Target, a bacterial fimbrial protein: MEVIMKLKYAVLSSLVAFPFFAAAAGSGTATINVTADVNSAVAMVSESNGSLTDIPLSFVPGQGLQAGTEMVRLASNDTQHGVDVSLANAMQLTNAADASTVPMTITLAGKTLSTTKTSYAKTLFTNGETSPMQLAVKPTGDTKTLTAGHYSGIINLVLAQSTI

Starting nanobody (VHH): QVQLQESGGGLVQPGGSLRLSCAASGGTSSGYYDSWVRQAPGEGREWVSSIENSSGSTFYADSVKGRFTIARDNVKNTLYLLMDSLKSDDTAVYYCAKLEYDDYRNPSHHWGQGTQVTVSS

In silico complex, binder last:
Amino acid sequence: MEVIMKLKYAVLSSLVAFPFFAAAAGSGTATINVTADVNSAVAMVSESNGSLTDIPLSFVPGQGLQAGTEMVRLASNDTQHGVDVSLANAMQLTNAADASTVPMTITLAGKTLSTTKTSYAKTLFTNGETSPMQLAVKPTGDTKTLTAGHYSGIINLVLAQSTI
Amino acid sequence: QVQLQESGGGLVQPGGSLRLSCAASGGTSSGYYDSWVRQAPGEGREWVSSIENSSGSTFYADSVKGRFTIARDNVKNTLYLLMDSLKSDDTAVYYCAKLEYDDYRNPSHHWGQGTQVTVSS
Repeated sequence: MEVIMKLKYAVLSSLVAFPFFAAAAGSGTATINVTADVNSAVAMVSESNGSLTDIPLSFVPGQGLQAGTEMVRLASNDTQHGVDVSLANAMQLTNAADASTVPMTITLAGKTLSTTKTSYAKTLFTNGETSPMQLAVKPTGDTKTLTAGHYSGIINLVLAQSTI
Repeated sequence: QVQLQESGGGLVQPGGSLRLSCAASGGTSSGYYDSWVRQAPGEGREWVSSIENSSGSTFYADSVKGRFTIARDNVKNTLYLLMDSLKSDDTAVYYCAKLEYDDYRNPSHHWGQGTQVTVSS
């Protein structure tokens, strides 16, 4: 039995494009001052390749589902504020065969994430990024016995600039 | 809305083979799974096999490994179960199921109507 989790995040404050990430093709010598007021340009990136990756979990007979981890960084263009992280919805795995569910606990740098925000202080950031942080996922309850099937789920993160 | 229709069941002797098909319409979510589940008379549902849409990775119950093969034709949007070396214990109604996720990553699960497979001499 294998479990695959896909990681996705969303920027919560206002519909913000990241225009300063797109370079205009070389158009002459015109001097254009491009100022982007990006009040919520926050992201989570993987330490290893810039993109977040799936987290496979193992099931060990007699012990249940084992925790899975990925090393990540928080990034922000605002040195005056930290980053708030929450889940868009409660995290669970779903059995592809029968739709049964397994509640999952998510932690980031040791703090449990939930649908209410968890704040990561500005002092954690150097040059707009944190040091590597562990994103971990594990069963909330006992999983020593599970109905046979292939389990999967999605960690749906919401990232926003902290107000403090 | 996803709709699923199985076909290809029937009566077969022990040691025989069958191919089940499940035609799907609707549904366009990425990152989903297709499954076969069976139910023998008087029994609960038993998982048989699953396939992950994006990677093509396949998963099997121990009772069918080496005898059954799950496959998908993405052009026809059709799921298959190739069943070889059939035994009387394989007698059941076979259902296809589809697990999808919406844009907010909420799961939804859909069942077909089932097709009967009977293995008897």

The site combined target strand residues, including Thr94 and Ser152 to Asn156, with loops carrying Asn89, Ala96 to Ala99 and Ala148 to His150. The nanobody's CDR3 lay across the strands, while CDR1, CDR2 and the framework reached the alanine-rich loop and the area around His150. Numbering is sequential along each chain and follows no antibody scheme. All structures and outcomes here are a model's predictions, plausible but untested by experiment.

Each variant was built from, and compared with, the best design up to that point, called the reference.

## Variant 1: S54R and R105G

With S54R in CDR2 and R105G in CDR3, the nanobody ranked far better and became the reference. Ser54 had hydrogen-bonded to target Lys6, and Arg105 had packed against target Lys8, Ile154 and Asn156. Their replacements only grazed the target, and the pose shifted. Small, flexible glycine may have let CDR3 settle better against the strands, but neither substitution was tested alone.

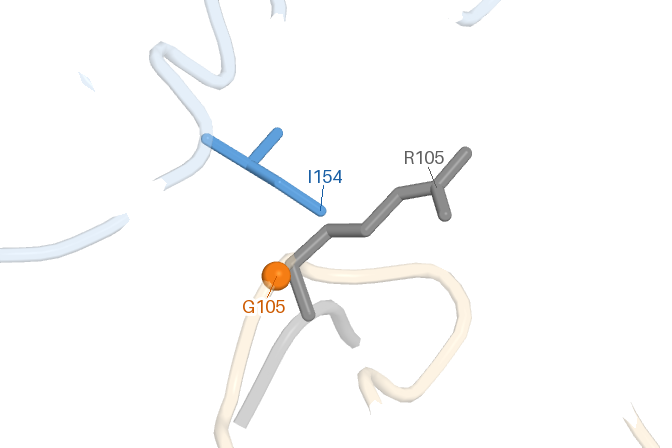
R105G beside target Ile154, with the old binder overlaid on the new pose (old side chain gray, new residue orange, target blue). Dashes in these pictures mark polar contacts in a single prediction; the description keeps to bonds found in a majority of the models.

## Variant 2: S50N and H109V

Predicted affinity fell sharply with S50N in CDR2 and H109V in CDR3. The model could not place this variant confidently. Ser50 had made only marginal contact, whereas His109 had hydrogen-bonded to the backbone of target Ala96 and packed against Asp98 and Ala99. Valine's side chain cannot form that bond, although crowding by Asn50 may also have contributed.

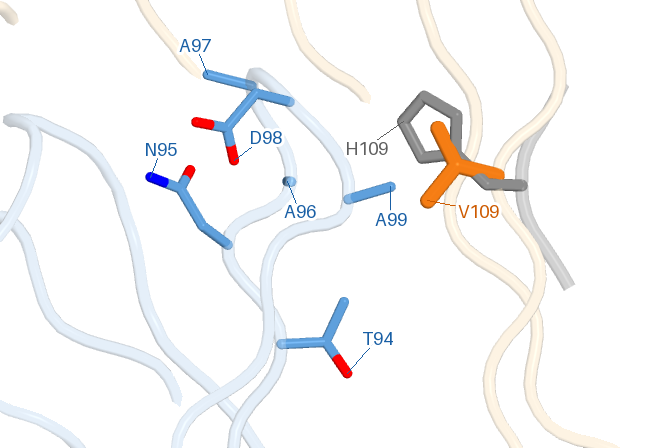
H109V beside target Thr94 to Ala99.

## Variant 3: G31F and Y101S

G31F in CDR1, paired with Y101S in CDR3, ranked far worse. No reliable pose emerged. Gly31 had lacked a steady contact, but Tyr101 had hydrogen-bonded to both the backbone and side chain of target Ser152 and lain along Ser152, Gly153 and Ile154. Serine keeps a hydroxyl without the ring's reach or surface, a likely contributor to the loss.

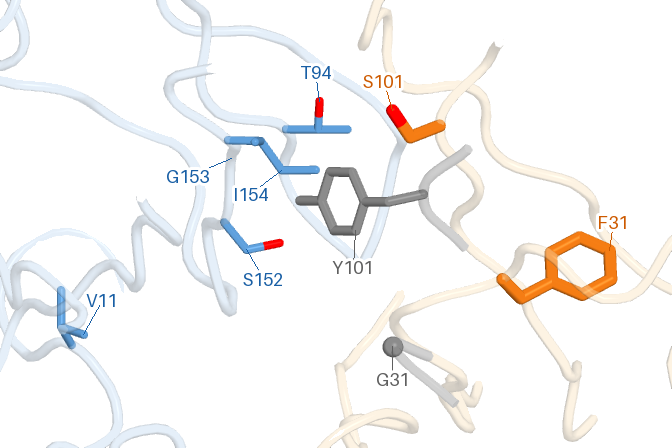
Y101S and G31F with target Thr94, Ser152, Gly153 and Ile154.

## Variant 4: R54M and F59T

The CDR2 substitutions R54M and F59T were predicted to diminish binding. Phe59 had packed against target His150, which the smaller threonine scarcely reached, and Met54 found no steady partner. As the pose moved, binder His109 also lost its packing with target Asp98. Reduced aromatic cover of His150 may account for part of the decline.

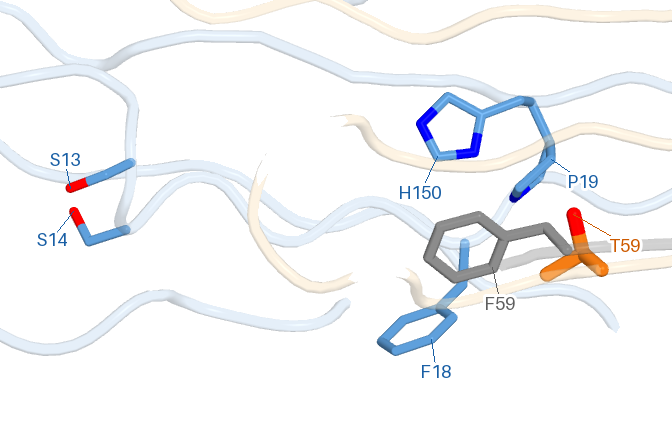
F59T with target His150, Phe18 and Pro19.

## Variant 5: Y101K and G105L

By the model, Y101K and G105L made the nanobody far less likely to bind. It had no dependable pose. A flexible, charged lysine probably could not reproduce tyrosine's flat fit along target Ser152 to Ile154, while leucine added bulk where glycine had skimmed the target. Either could have been responsible.

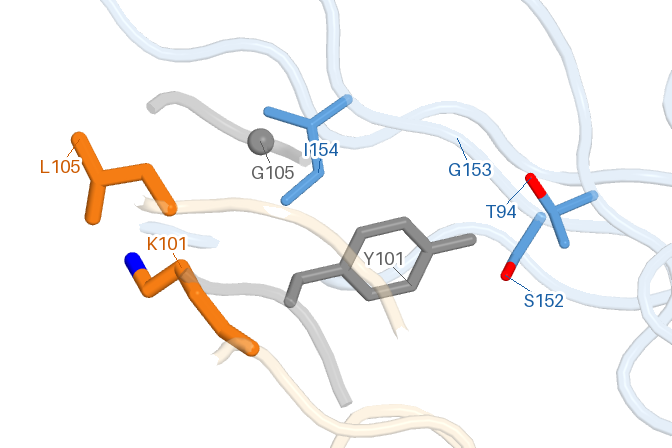
Y101K and G105L overlaid on the earlier pose, with target Thr94 and Ser152 to Ile154.

## Variant 6: E52I

E52I, alone in CDR2, ranked far worse. The model found no convincing placement. Binder Glu52 had sat near target Asp54, so removing its negative charge might have been expected to relieve repulsion. The contacts did not explain this result.

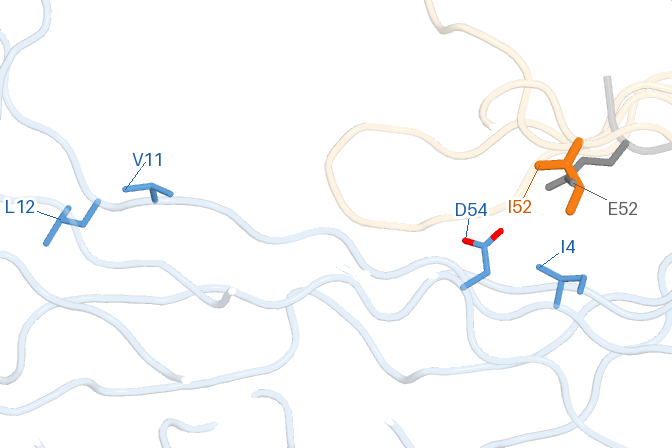
E52I with target Ile4, Val11, Leu12 and Asp54.

## Variant 7: S50H and L99S

Combining S50H with L99S lowered predicted affinity steeply. The pose became uncertain. Leu99 in CDR3 had rested against target Thr94 and Ala96, whose methyl groups suit a nonpolar partner. Serine probably left that patch poorly covered, and histidine may have been too large where Ser50 had brushed target Ala96 and His150.

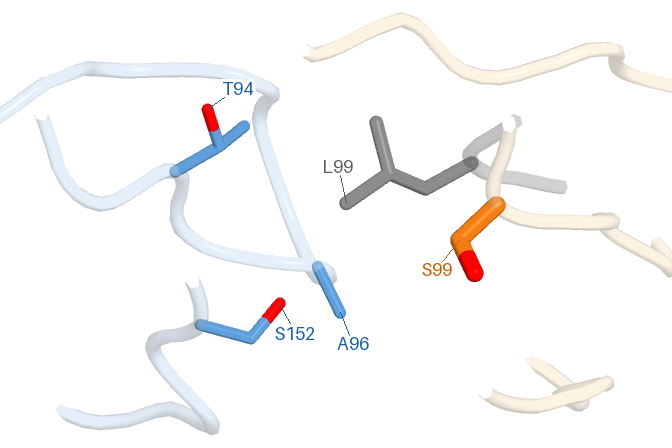
L99S with target Thr94, Ala96 and Ser152.

## Variant 8: Y33W and R54F

The variant carrying Y33W and R54F ranked worse. Tyr33 in CDR1 had packed against target Ala96, His150 and Ser152. In the altered pose, tryptophan kept the latter two but lost Ala96, and Phe54 made no lasting contact. The larger ring at 33 may have fitted less well, though its effect was not isolated.

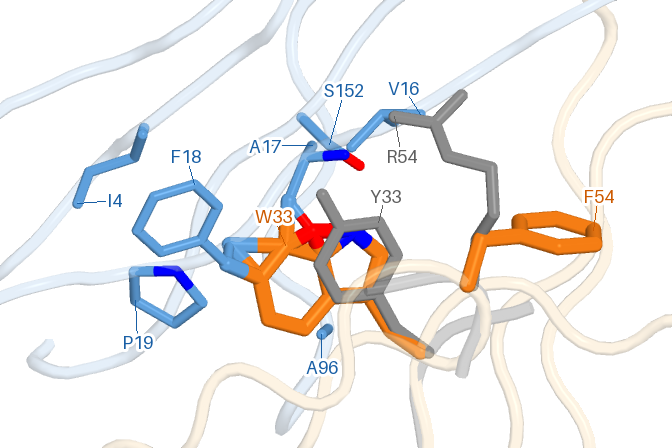
Y33W and R54F with target Ile4, Ala96 and Ser152, the old binder overlaid on the new pose.

## Variant 9: Y101F and Y104N

Y101F and Y104N in CDR3 were predicted to diminish binding greatly. Phe101 still packed against target Ser152 and Ile154 but, lacking a hydroxyl, made no hydrogen bonds to Ser152. The backbone bond from position 104 to target Asn156 also disappeared as the pose shifted. CDR3 thus appeared to lose its hold at separate points along the strand.

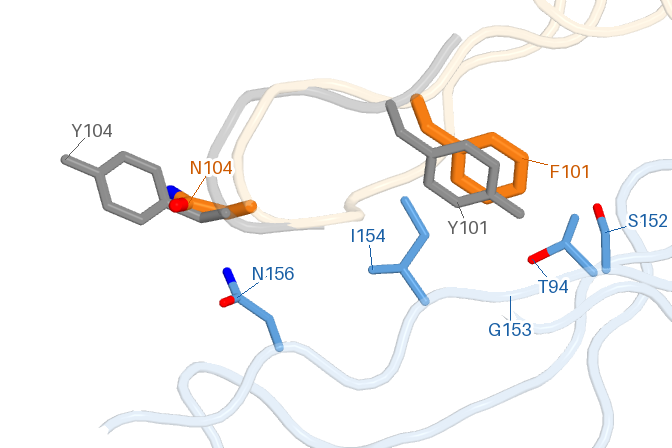
Y101F and Y104N with target Ser152, Ile154 and Asn156.

## Variant 10: R54I and Y101L

R54I with Y101L ranked far worse. Leu101 only brushed target Ser152, giving up tyrosine's hydrogen bonds and packing, and Ile54 had no stable contact. In the shifted pose, binder Asn106 lost its bond to target Asn89. A new bond from binder His109 to the backbone of target Ala97 evidently did not compensate.

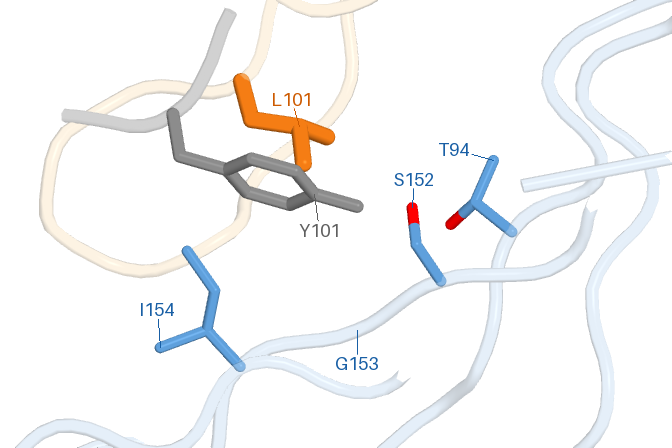
Y101L with target Thr94 and Ser152 to Ile154.

## Variant 11: Y104L

Predicted affinity rose with Y104L, and this variant became the reference. The backbone at 104 kept its hydrogen bond to target Asn156 and gained one to Asn89 as the pose adjusted. Because these bonds came from the main chain, leucine probably helped indirectly, by changing how CDR3 sat.

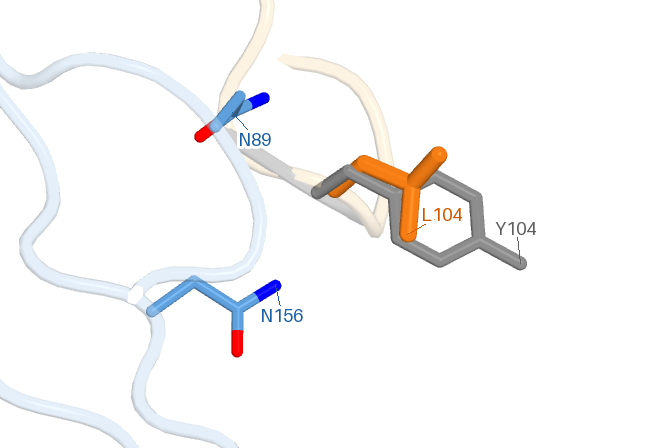
Y104L with target Asn89 and Asn156, the old binder overlaid on the new pose.

## Variant 12: F59N

On its own, F59N ranked far worse than the new reference. Packing against target His150 dwindled to a glancing contact, and the pose moved. Together with the earlier threonine variant, this suggested that the histidine ring needs a broad nonpolar partner, which small polar side chains cannot supply.

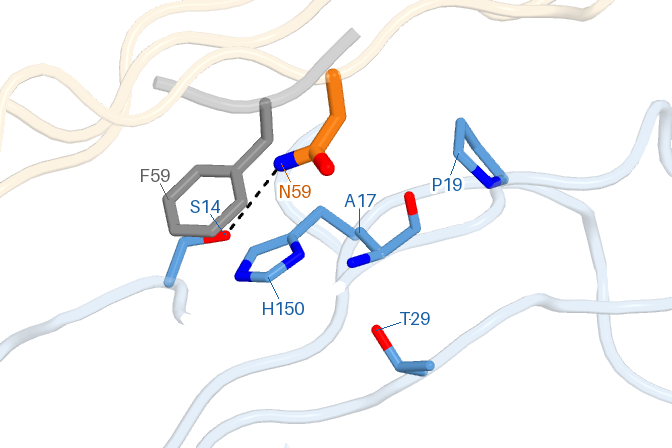
F59N with target His150, Ala17 and Pro19.

## Variant 13: P107Y and H109Y

P107Y and H109Y in CDR3 left the nanobody less likely to bind, by the model. Tyr107 kept proline's packing against target Thr94 and added a hydrogen bond to the Ser152 backbone. Tyr109 bonded to the backbone of target Ala97 instead of Ala96. However, the pose shifted, and binder Tyr101 lost its bonds to Ser152 and its packing against Gly153, which may have outweighed the gains.

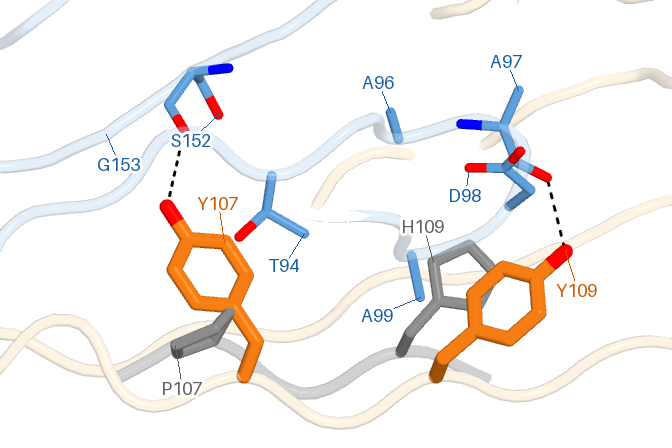
H109Y and P107Y with target Thr94, Ala96 to Ala99, Ser152 and Gly153.

## Variant 14: G31Y and D34M

The CDR1 substitutions G31Y and D34M were predicted to boost binding, and both were carried into the reference. Where glycine had made no steady contact, Tyr31 packed against target Ile154 in an adjusted pose, plausibly covering more of that hydrophobic side chain. Neither Asp34 nor Met34 engaged the target consistently, but an effect within the nanobody could not be excluded.

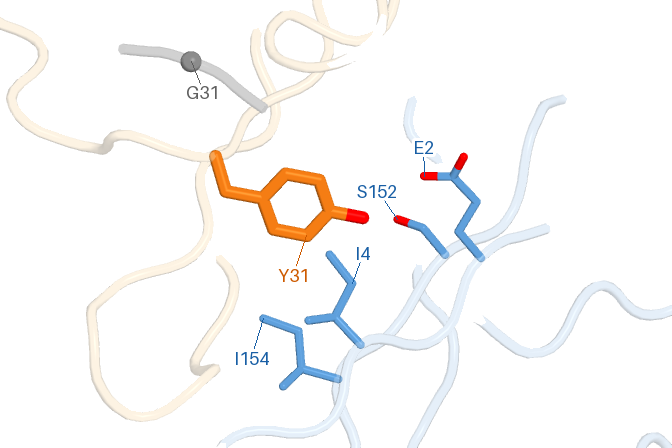
G31Y with target Ile4, Ser152 and Ile154, the old binder overlaid on the new pose.

## Variant 15: S35R

S35R in CDR1 caused a large fall in predicted affinity. No trustworthy pose was obtained. Ser35 had hydrogen-bonded to the backbone of target Ala96, a close approach that probably left no room for a long, charged arginine.

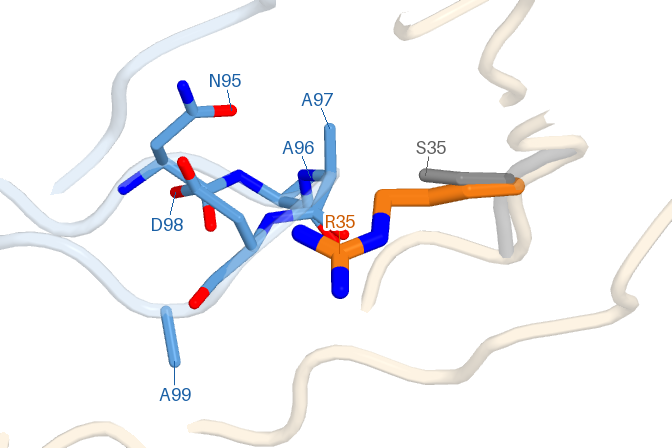
S35R overlaid on the earlier pose, with target Asn95 to Ala99.

## Variant 16: Y101F

Y101F by itself ranked worse. The ring still lay along target Ser152, Gly153 and Ile154, but the hydrogen bonds to Ser152 were gone. The pose shifted, and binder Trp111 gained packing against target Asp98. This single substitution indicated that the tyrosine hydroxyl contributed beyond the ring alone.

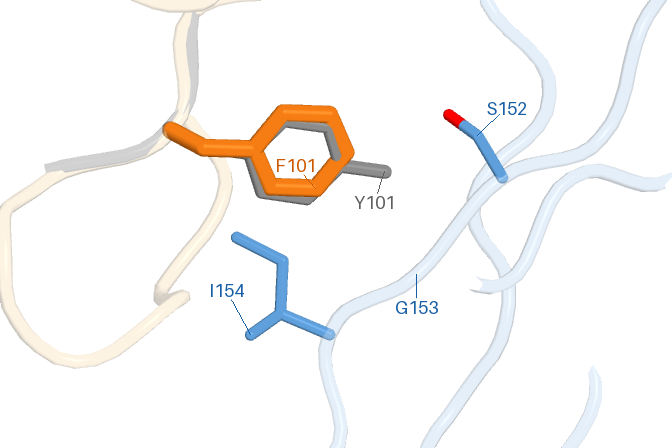
Y101F with target Ser152 to Ile154, the old binder overlaid on the new pose.

## Final design and target preferences

Variant 14 was the best overall. It carried G31Y, D34M, S54R, Y104L and R105G, ranked far better than the start and had a confidently predicted interface.

Final nanobody: QVQLQESGGGLVQPGGSLRLSCAASGGTSSYYYMSWVRQAPGEGREWVSSIENRSGSTFYADSVKGRFTIARDNVKNTLYLLMDSLKSDDTAVYYCAKLEYDDLGNPSHHWGQGTQVTVSS

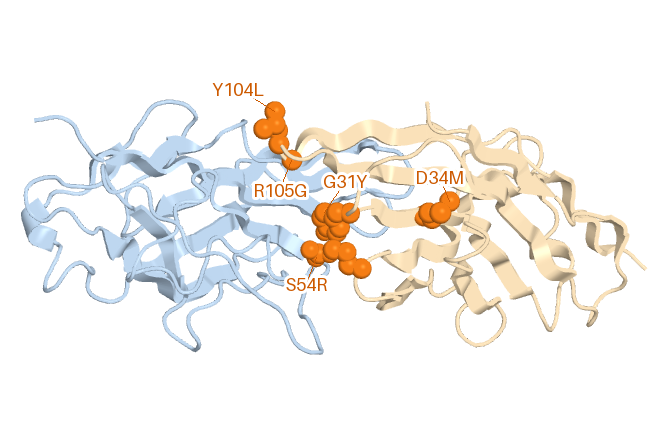
The final complex, with the target pale blue, the binder pale orange and side chains that differ from the start as orange spheres.

Along the target strand, the predictions favored tyrosine at binder position 101, its ring over Gly153 and Ile154 and its hydroxyl at Ser152. Single substitutions also supported an aromatic Phe59 against target His150, a small hydrogen-bonding Ser35 at target Ala96, leucine at 104 with its backbone bonded to target Asn156 and, for unclear reasons, Glu52.

Paired substitutions gave less direct support for Tyr33, Leu99 and His109 around the target's alanine-rich loop, Pro107 against target Thr94, Tyr31 on target Ile154 together with Met34, and Gly105 together with Arg54. The predictions disfavored a long, charged side chain at 35, small polar residues at 59, every tested replacement of Tyr101, and new contacts gained at the expense of that tyrosine's hydrogen bonds.